The target was a bacterial DUF960 domain-containing protein, or possibly one domain of it, with this sequence: MEQTSRSLFPLVNIWLDETPTSFTHAFLERLDYEWMIEIVNPYPIPIMETKEFILNISIEQADGMTFSSIPIESYNIEVGNEFTIYRFHMYPPA

The binder was a nanobody, which began as: EVQLVESGGGLVQPGGSLRLSCAASGFPDGENLESWVRQAPGKGLEWVATIKDKGDKPDYVDSVQGRFTISRDNAKKSLYLQMNSLRAEDTAVYYCARFVYLVTTDVFHILKRGQGTLVTVSS

Structure prediction before any mutation:
């Protein structure tokens, strides 16, 4: 019997590199060895003059649980006609 | 699969020098930004330095400008950070990070970092 640890947690607040970020919806997926956060239509995206990447994410779940300054392992962007999706991957925080 | 392995950290006195290395494999084709980032105890990640694929026009955070030098060896797929005139404030776990910029309609920014290498600057 394979036990899955996959769970989806709706998010109500997000900070990208300490910048408060609005979005259409977002969720955290907790997998065995990885967290993934999906954000639809995030705005604004903090871009520094010398680099074009995001290093840390902070979140508040709909149930009130918060996690601050989680280091991002990787992320990718899917751009569609009517939406943009960011998917962030990270190690589960301690 | 993408792998990054940092090395070269250690304990050093203020004013000393260290050279960090990063070996990279498994990255997709495309234009790359290679960076060093660091995490001091109890803090988030701080960007330190970035170099583009061709090794020209490196850029640094103000606090390390003139003391640190980022470089790369494209043949070995290795990234380096020469750190001189080290200060206590440079104490951190240092990570190399690699970003892929795709110029197509589907733009991907892929941040990947390794396990890190600890630099401690202490008397």
């Amino acid at each position: 019997m394979e036990q899955t640890s996959r769970s989806l947690f709706p998010l109500v607040n997000i900070w990208l590199d300490e910048t408060p970020t609005s979005f259409t919806h977002a969720f955290l997926e907790r997998l065995d060895y990885e967290w993934m956060i999906e954000i639809v239509n995030p705005y604004p995206i903090p871009i520094m003059e010398t680099k074009e990447f995001i290093l840390n994410i902070s979140i508040e779940q709909a149930d009130g649980m918060t996690f601050s300054s989680i280091p991002i392992e990787s992320y990718n962007i899917e751009v569609g006609n009517e939406f943009t999706i960011y998917r962030f991957h990270m190690y589960p925080p301690a | 699969e993408v792998q990054l392995v940092e090395s070269g950290g250690g304990l050093v006195q203020p004013g000393g020098s260290l050279r960090l290395s990063c070996a990279a494999s498994g990255f997709p084709d495309g234009e790359n930004l290679e960076s060093w980032v660091r995490q001091a105890p109890g803090k988030g990640l701080e960007w330190v330095a970035t170099i583009k694929d061709k090794g020209d026009k490196p850029d640094y955070v103000d606090s390390v400008q003139g003391r640190f030098t980022i470089s790369r060896d494209n043949a070995k797929k290795s990234l380096y950070l020469q750190m001189n005139s080290l200060r206590a404030e440079d104490t951190a776990v240092y990570y190399c990070a690699r970003f892929v910029y795709l110029v197509t309609t589907d733009v991907f920014h892929i941040l990947k970092r390794g396990q890190g290498t600890l630099v401690t600057v202490s008397s």

The site combined a target loop, Glu49 to Asn56, with a strand, Glu73 to Val79. At the outset, the nanobody's framework residues Val37, Leu45 and Trp47 lay against the loop, while CDR3 reached both loop and strand. Numbering is sequential along each chain and follows no antibody scheme. All structures and binding effects described here came from computation, not experiment. Each mutant was made from the incumbent, the best design so far, and compared with it.

The first swap, F99M, replaced a CDR3 ring that rested on the target's Phe53. For this mutant, binding was expected to be far weaker than the incumbent's. It could not be placed on the target with confidence, so the loss of ring packing was only a tentative explanation.

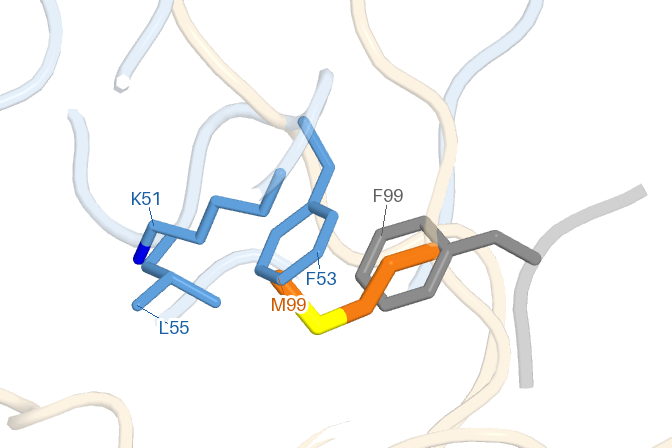
F99M is laid onto the earlier design's pose, with the old side chain gray, the new one orange, and target Lys51, Phe53 and Leu55 blue. Each close-up shows one of several predicted models, with close polar atoms joined by dashes; the description keeps to bonds found in a majority of the models.

L111F changed a CDR3 leucine that touched the target's Tyr75. The predicted result was a gain in binding, and the mutant became the incumbent. Phe111 met target Phe53, Leu55, Ile72, Glu73 and Tyr75, and formed a backbone hydrogen bond with Tyr75. Other contacts shifted as well, but the larger ring probably helped by bridging the hydrophobic residues of loop and strand.

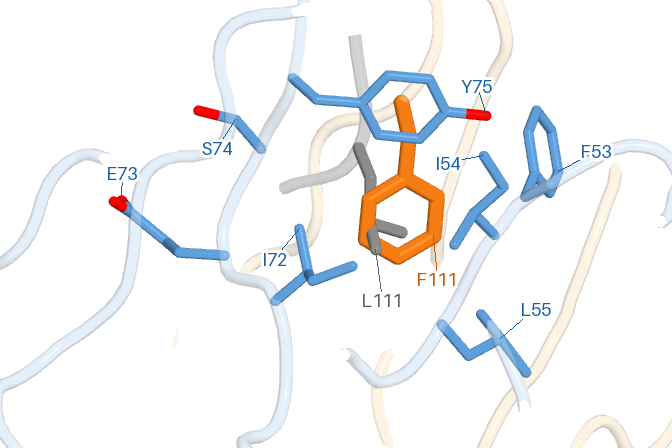
L111F is shown with target Phe53, Leu55, Ile72 and Tyr75.

V107I enlarged a CDR3 valine lying against target Asn76 and Glu78. It appeared to have no effect on modelled binding and was not kept. Isoleucine touched the same polar residues, which apparently offered little to an extra carbon.

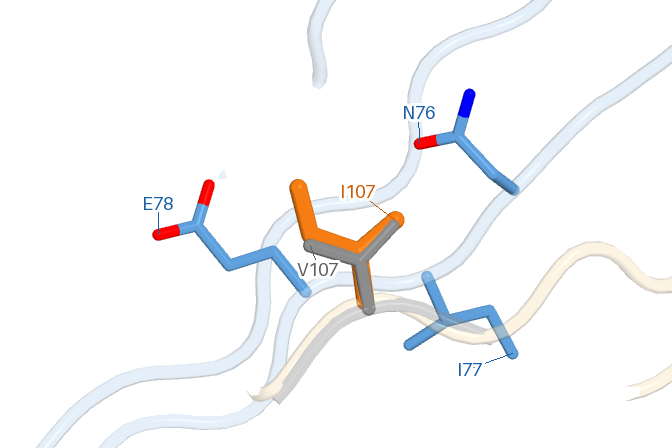
V107I is shown beside target Asn76, Ile77 and Glu78.

S35K and F108W came together. Ser35 in CDR1 had touched target Phe53, while Phe108 in CDR3 lay against Val79 and shared a backbone hydrogen bond with Ile77. In silico, the pair lowered affinity sharply. Lys35 still reached Phe53 and Trp108 kept the backbone bond, but the Val79 contact disappeared, and the binder's Trp47 left target Thr50. Either a charge beside Phe53 or the bulkier ring could have been responsible.

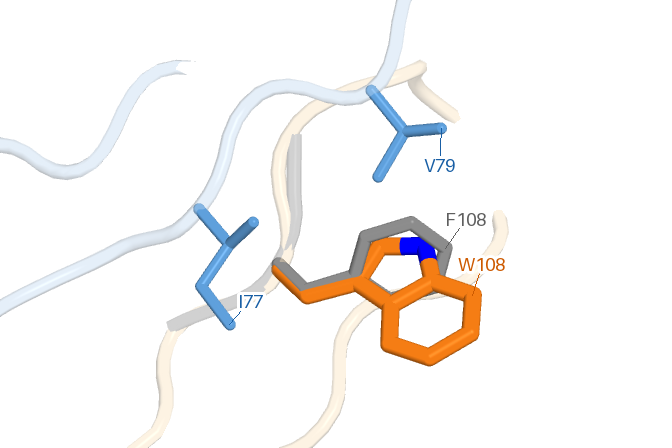
F108W is shown with target Ile77 and Val79.

K52Y and F99W replaced a CDR2 lysine salt-bridged to target Glu52 and the CDR3 ring on Phe53. Expected binding was on par with that of the incumbent, which stayed. Tyr52 only grazed target Thr50 and Glu52, whereas Trp99 spread across Phe53, Tyr75 and Ile77. Broader aromatic packing may have offset the lost salt bridge, though neither swap was tested alone.

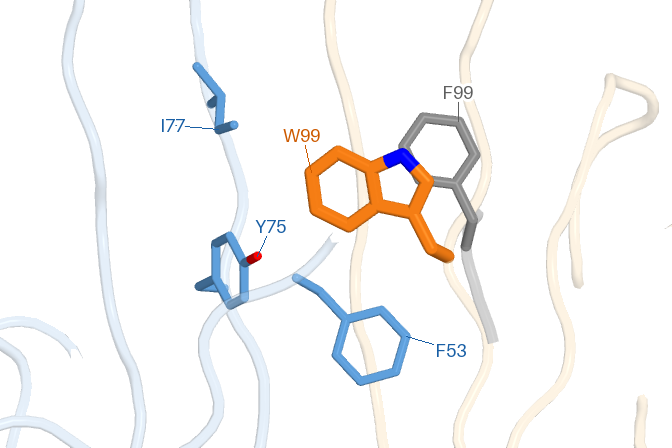
F99W is shown with target Phe53, Tyr75 and Ile77.

L33T altered a CDR1 leucine that had no steady contact with the target. The computed result was a gain over the incumbent, and the swap was carried forward. Thr33 merely brushed target Glu52 and Phe53. Elsewhere, the binder's Trp47 reached Lys51, its Phe99 reached Tyr75, and its Thr50 hydrogen-bonded to the backbone of target Thr50, while binder residues 106 and 107 lost strand contacts. The smaller side chain may have acted indirectly, letting its neighbours settle against the loop.

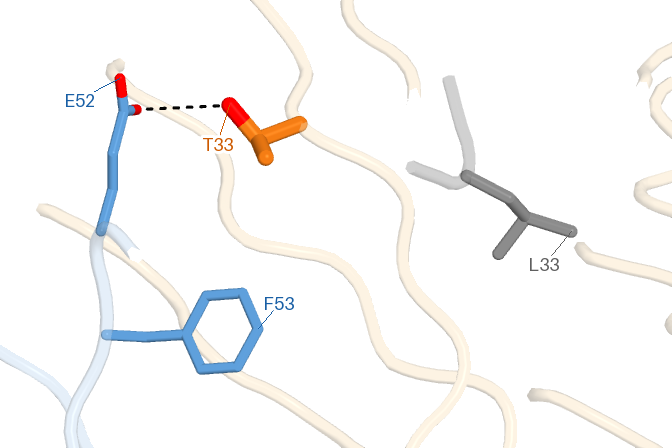
L33T is shown near target Glu52 and Phe53, with the old binder laid onto the new pose.

D106P and F108H changed CDR3 where Asp106 skimmed target Val79 and Phe108 now lay against Asn76 and Glu78. Together they appeared to improve modelled binding, giving a new incumbent. Pro106 lightly touched Glu78 and Val79, His108 kept the Glu78 contact, and the binder's Phe99 lost contact with Ile77. Proline may have stiffened CDR3, or histidine may have suited its acidic neighbour, but their contributions could not be separated.

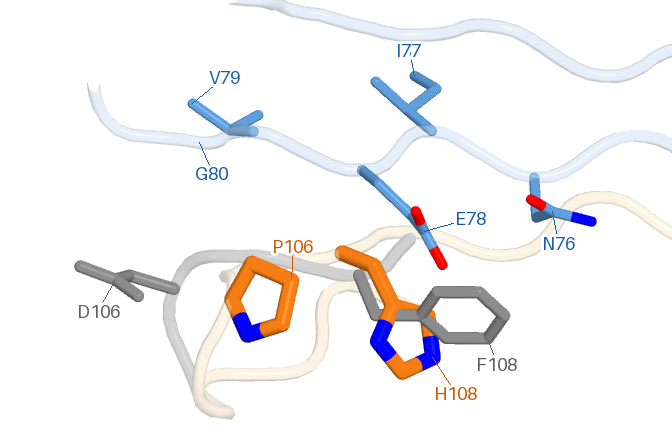
D106P and F108H are shown along target residues Asn76 to Gly80.

F111M replaced the CDR3 ring then touching target Phe53, Leu55, Ile72, Ser74 and Tyr75. In silico, the swap lowered affinity. Met111 retained Phe53, Tyr75 and the backbone bond but lost the rest. A flexible chain seemed to fill this space less well than a ring, despite contacts gained elsewhere.

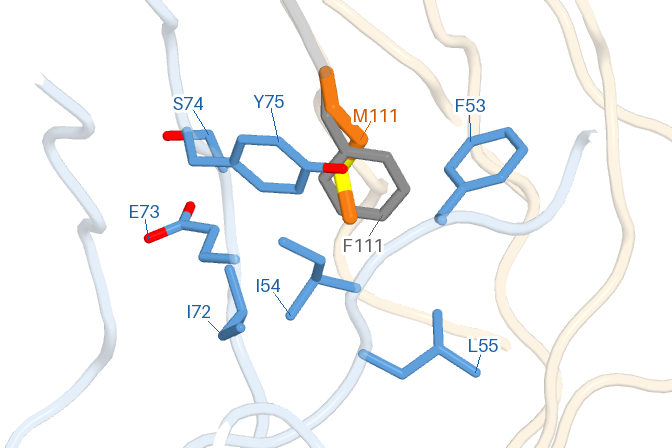
F111M is shown with target Phe53, Leu55, Ile72, Ser74 and Tyr75.

F111R put arginine in place of the same bridging phenylalanine. For this mutant, predicted binding was far weaker than the incumbent's. No reliable pose emerged, so the cost of burying a charge among hydrophobic residues remained a conjecture.

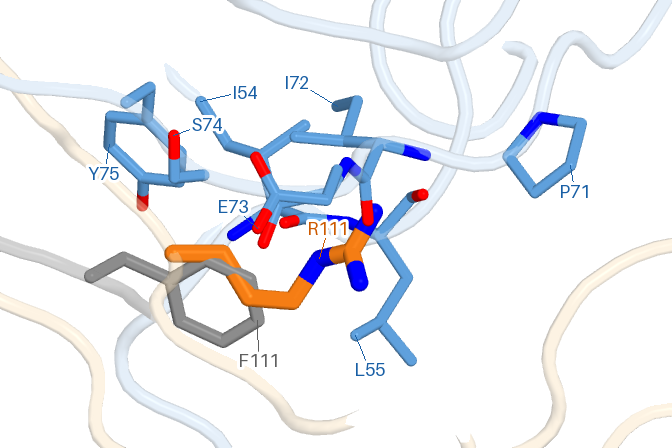
F111R is laid onto the earlier design's pose near target Leu55, Ile72 and Tyr75.

The next mutant combined F111R with S35Q, changing two residues that both touched target Phe53. The computed result was a large loss of binding. Gln35 still met Phe53, and Arg111 kept Phe53, Tyr75 and the backbone bond, but not Leu55, Ile72 or Ser74. Given its effect alone, arginine probably sufficed to explain the loss.

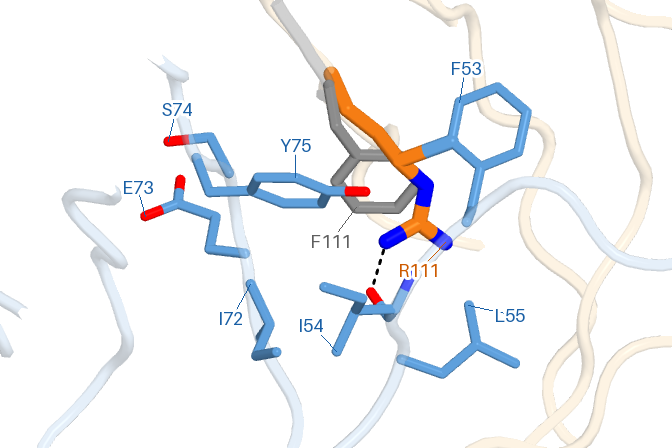
F111R in the double mutant is shown with target Phe53, Leu55, Ile72 and Tyr75.

F111I exchanged the ring between the target's loop and strand for a branched aliphatic side chain. It appeared to impair modelled binding severely. Ile111 kept only Phe53, Tyr75 and the backbone bond, while the binder's Phe99 left Tyr75 and its Lys112 lost a salt bridge to Glu73. Hydrophobicity alone seemed insufficient without the ring's shape and reach.

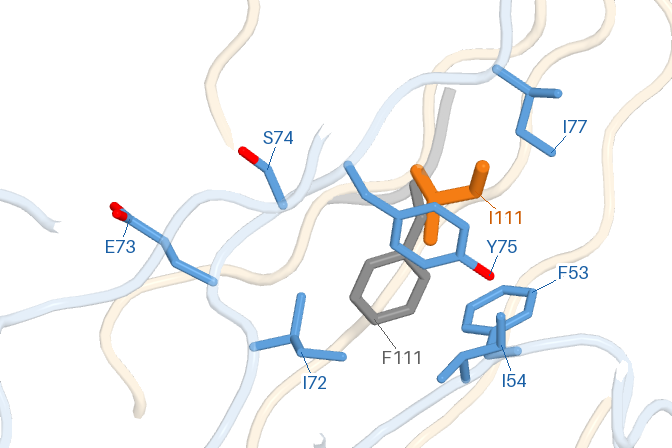
F111I is shown with target Phe53, Ile72, Glu73 and Tyr75.

S35M lengthened the CDR1 serine beside target Phe53. In silico, affinity was essentially unaltered, and the incumbent stayed. Met35 kept that contact, and changes elsewhere may have cancelled out: binder Thr33 and Phe99 gained Phe53 and Ile77, respectively, while Asp59 and Phe111 lost target Thr50 and Ile72.

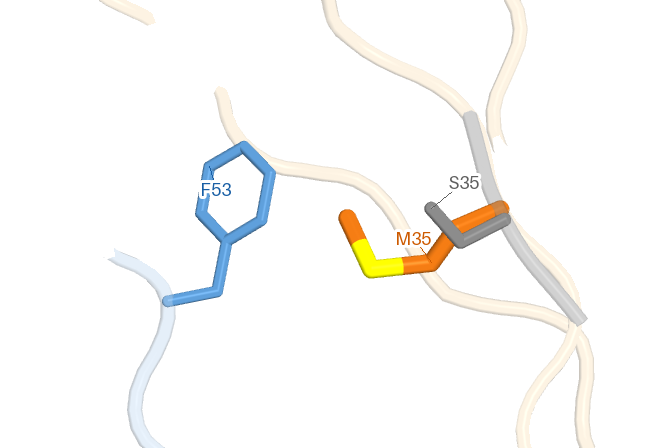
S35M is shown beside target Phe53.

Y101V and H109V changed two CDR3 residues, a tyrosine that grazed target Glu52 and a histidine that met Ile77 through packing and a backbone hydrogen bond. Binding was expected to match the incumbent's, and neither swap was kept. Val101 made no steady contact, while Val109 preserved both interactions with Ile77, suggesting that they did not require histidine.

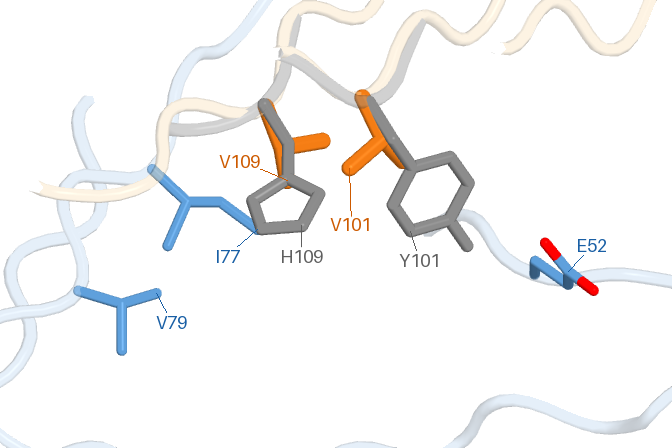
Y101V and H109V are shown with target Glu52, Ile77 and Val79.

T50Y in CDR2 and I110W in CDR3 enlarged residues that only brushed target Thr50 and Tyr75, respectively. The predicted result was a large loss of binding. Tyr50 lay against target Thr50 and hydrogen-bonded to the Glu49 backbone, and Trp110 reached Asn76. However, the binder's Trp47 left Lys51, and its Lys112 lost the salt bridge to Glu73. One or both bulky rings may have displaced established contacts in making new ones.

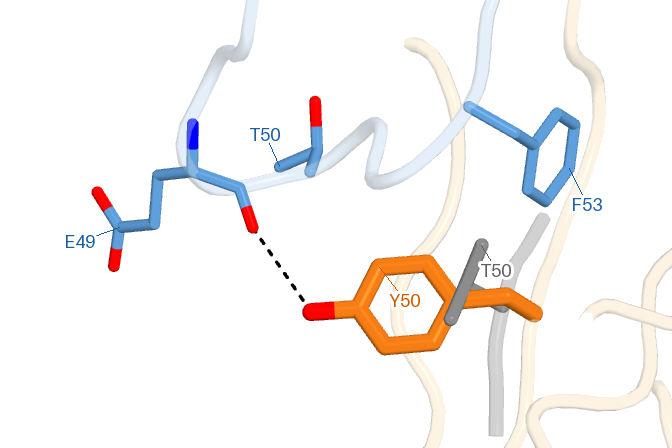
T50Y is shown with target Glu49, Thr50 and Phe53.

Y101I and T105D replaced the CDR3 tyrosine skimming target Glu52 and a nearby threonine with no steady target contact. The pair appeared to improve modelled binding, and this mutant became the incumbent. Neither new residue touched the target consistently, so the contacts did not explain the gain or assign it to either swap.

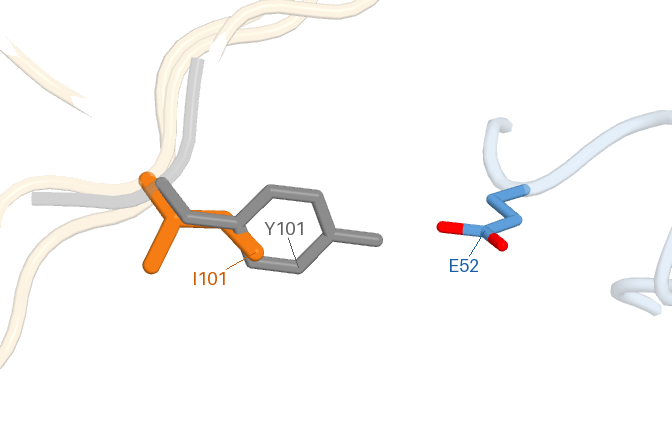
Y101I is shown near target Glu52.

F99S removed the CDR3 ring lying against target Phe53 and Tyr75. In silico, affinity fell steeply. Ser99 kept only Phe53, and although binder Thr33 gained a hydrogen bond to Glu52, Trp47 lost Phe53 and Phe111 lost Ile72. Together with the methionine and tryptophan mutants, this suggested that an aromatic ring here supported the surrounding packing.

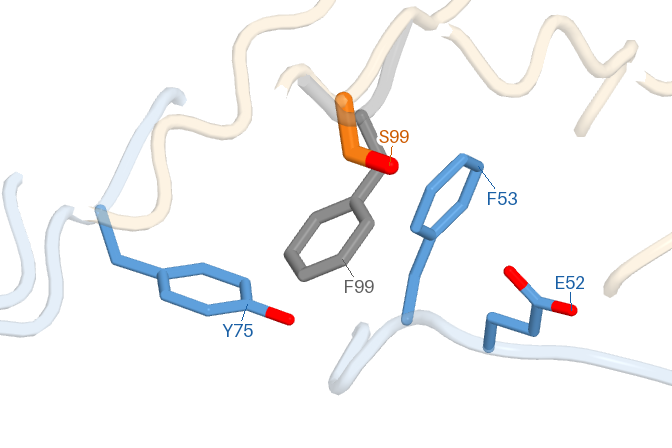
F99S is shown with target Glu52, Phe53 and Tyr75.

The best design carried L33T, Y101I, T105D, D106P, F108H and L111F, and was predicted to bind far better than the start, with a confidently modelled interface. Its sequence was: EVQLVESGGGLVQPGGSLRLSCAASGFPDGENTESWVRQAPGKGLEWVATIKDKGDKPDYVDSVQGRFTISRDNAKKSLYLQMNSLRAEDTAVYYCARFVILVTDPVHHIFKRGQGTLVTVSS

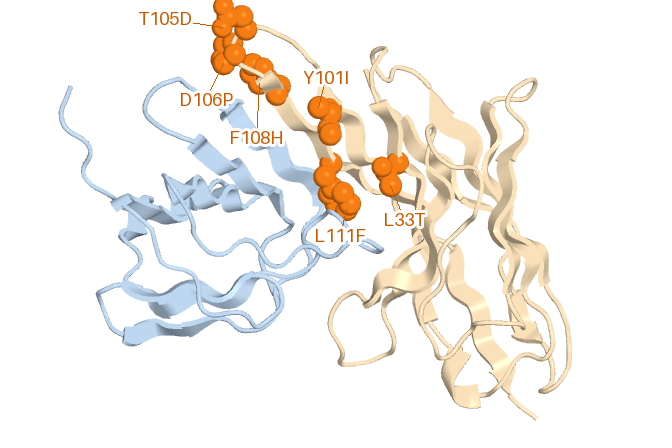
The final complex is shown with the target pale blue, the binder pale orange, and side chains that differ from the start as orange spheres.

Against this target, the predictions favored aromatic packing around Phe53 and Tyr75. Binder position 111 did best with phenylalanine, ahead of leucine, methionine, isoleucine and arginine. Position 99 also favored a ring, with tryptophan tolerated in a double mutant. Around this core, the binder's hydrophobic Val37, Leu45 and Trp47, never varied, covered the target loop. The backbones of binder residues 107, 109, 111 and 113 paired with the target strand, and Lys52 and Lys112 formed salt bridges to target Glu52 and Glu73.

At the binder's margins, the predictions favored threonine at 33, Pro106 with His108, and Ile101 with Asp105, and accepted serine or methionine at 35. They disfavored losing either core ring or placing a positive charge at 111. Less certainly, because the swaps came in pairs, they also argued against lysine at 35 and bulkier rings at 50, 108 and 110.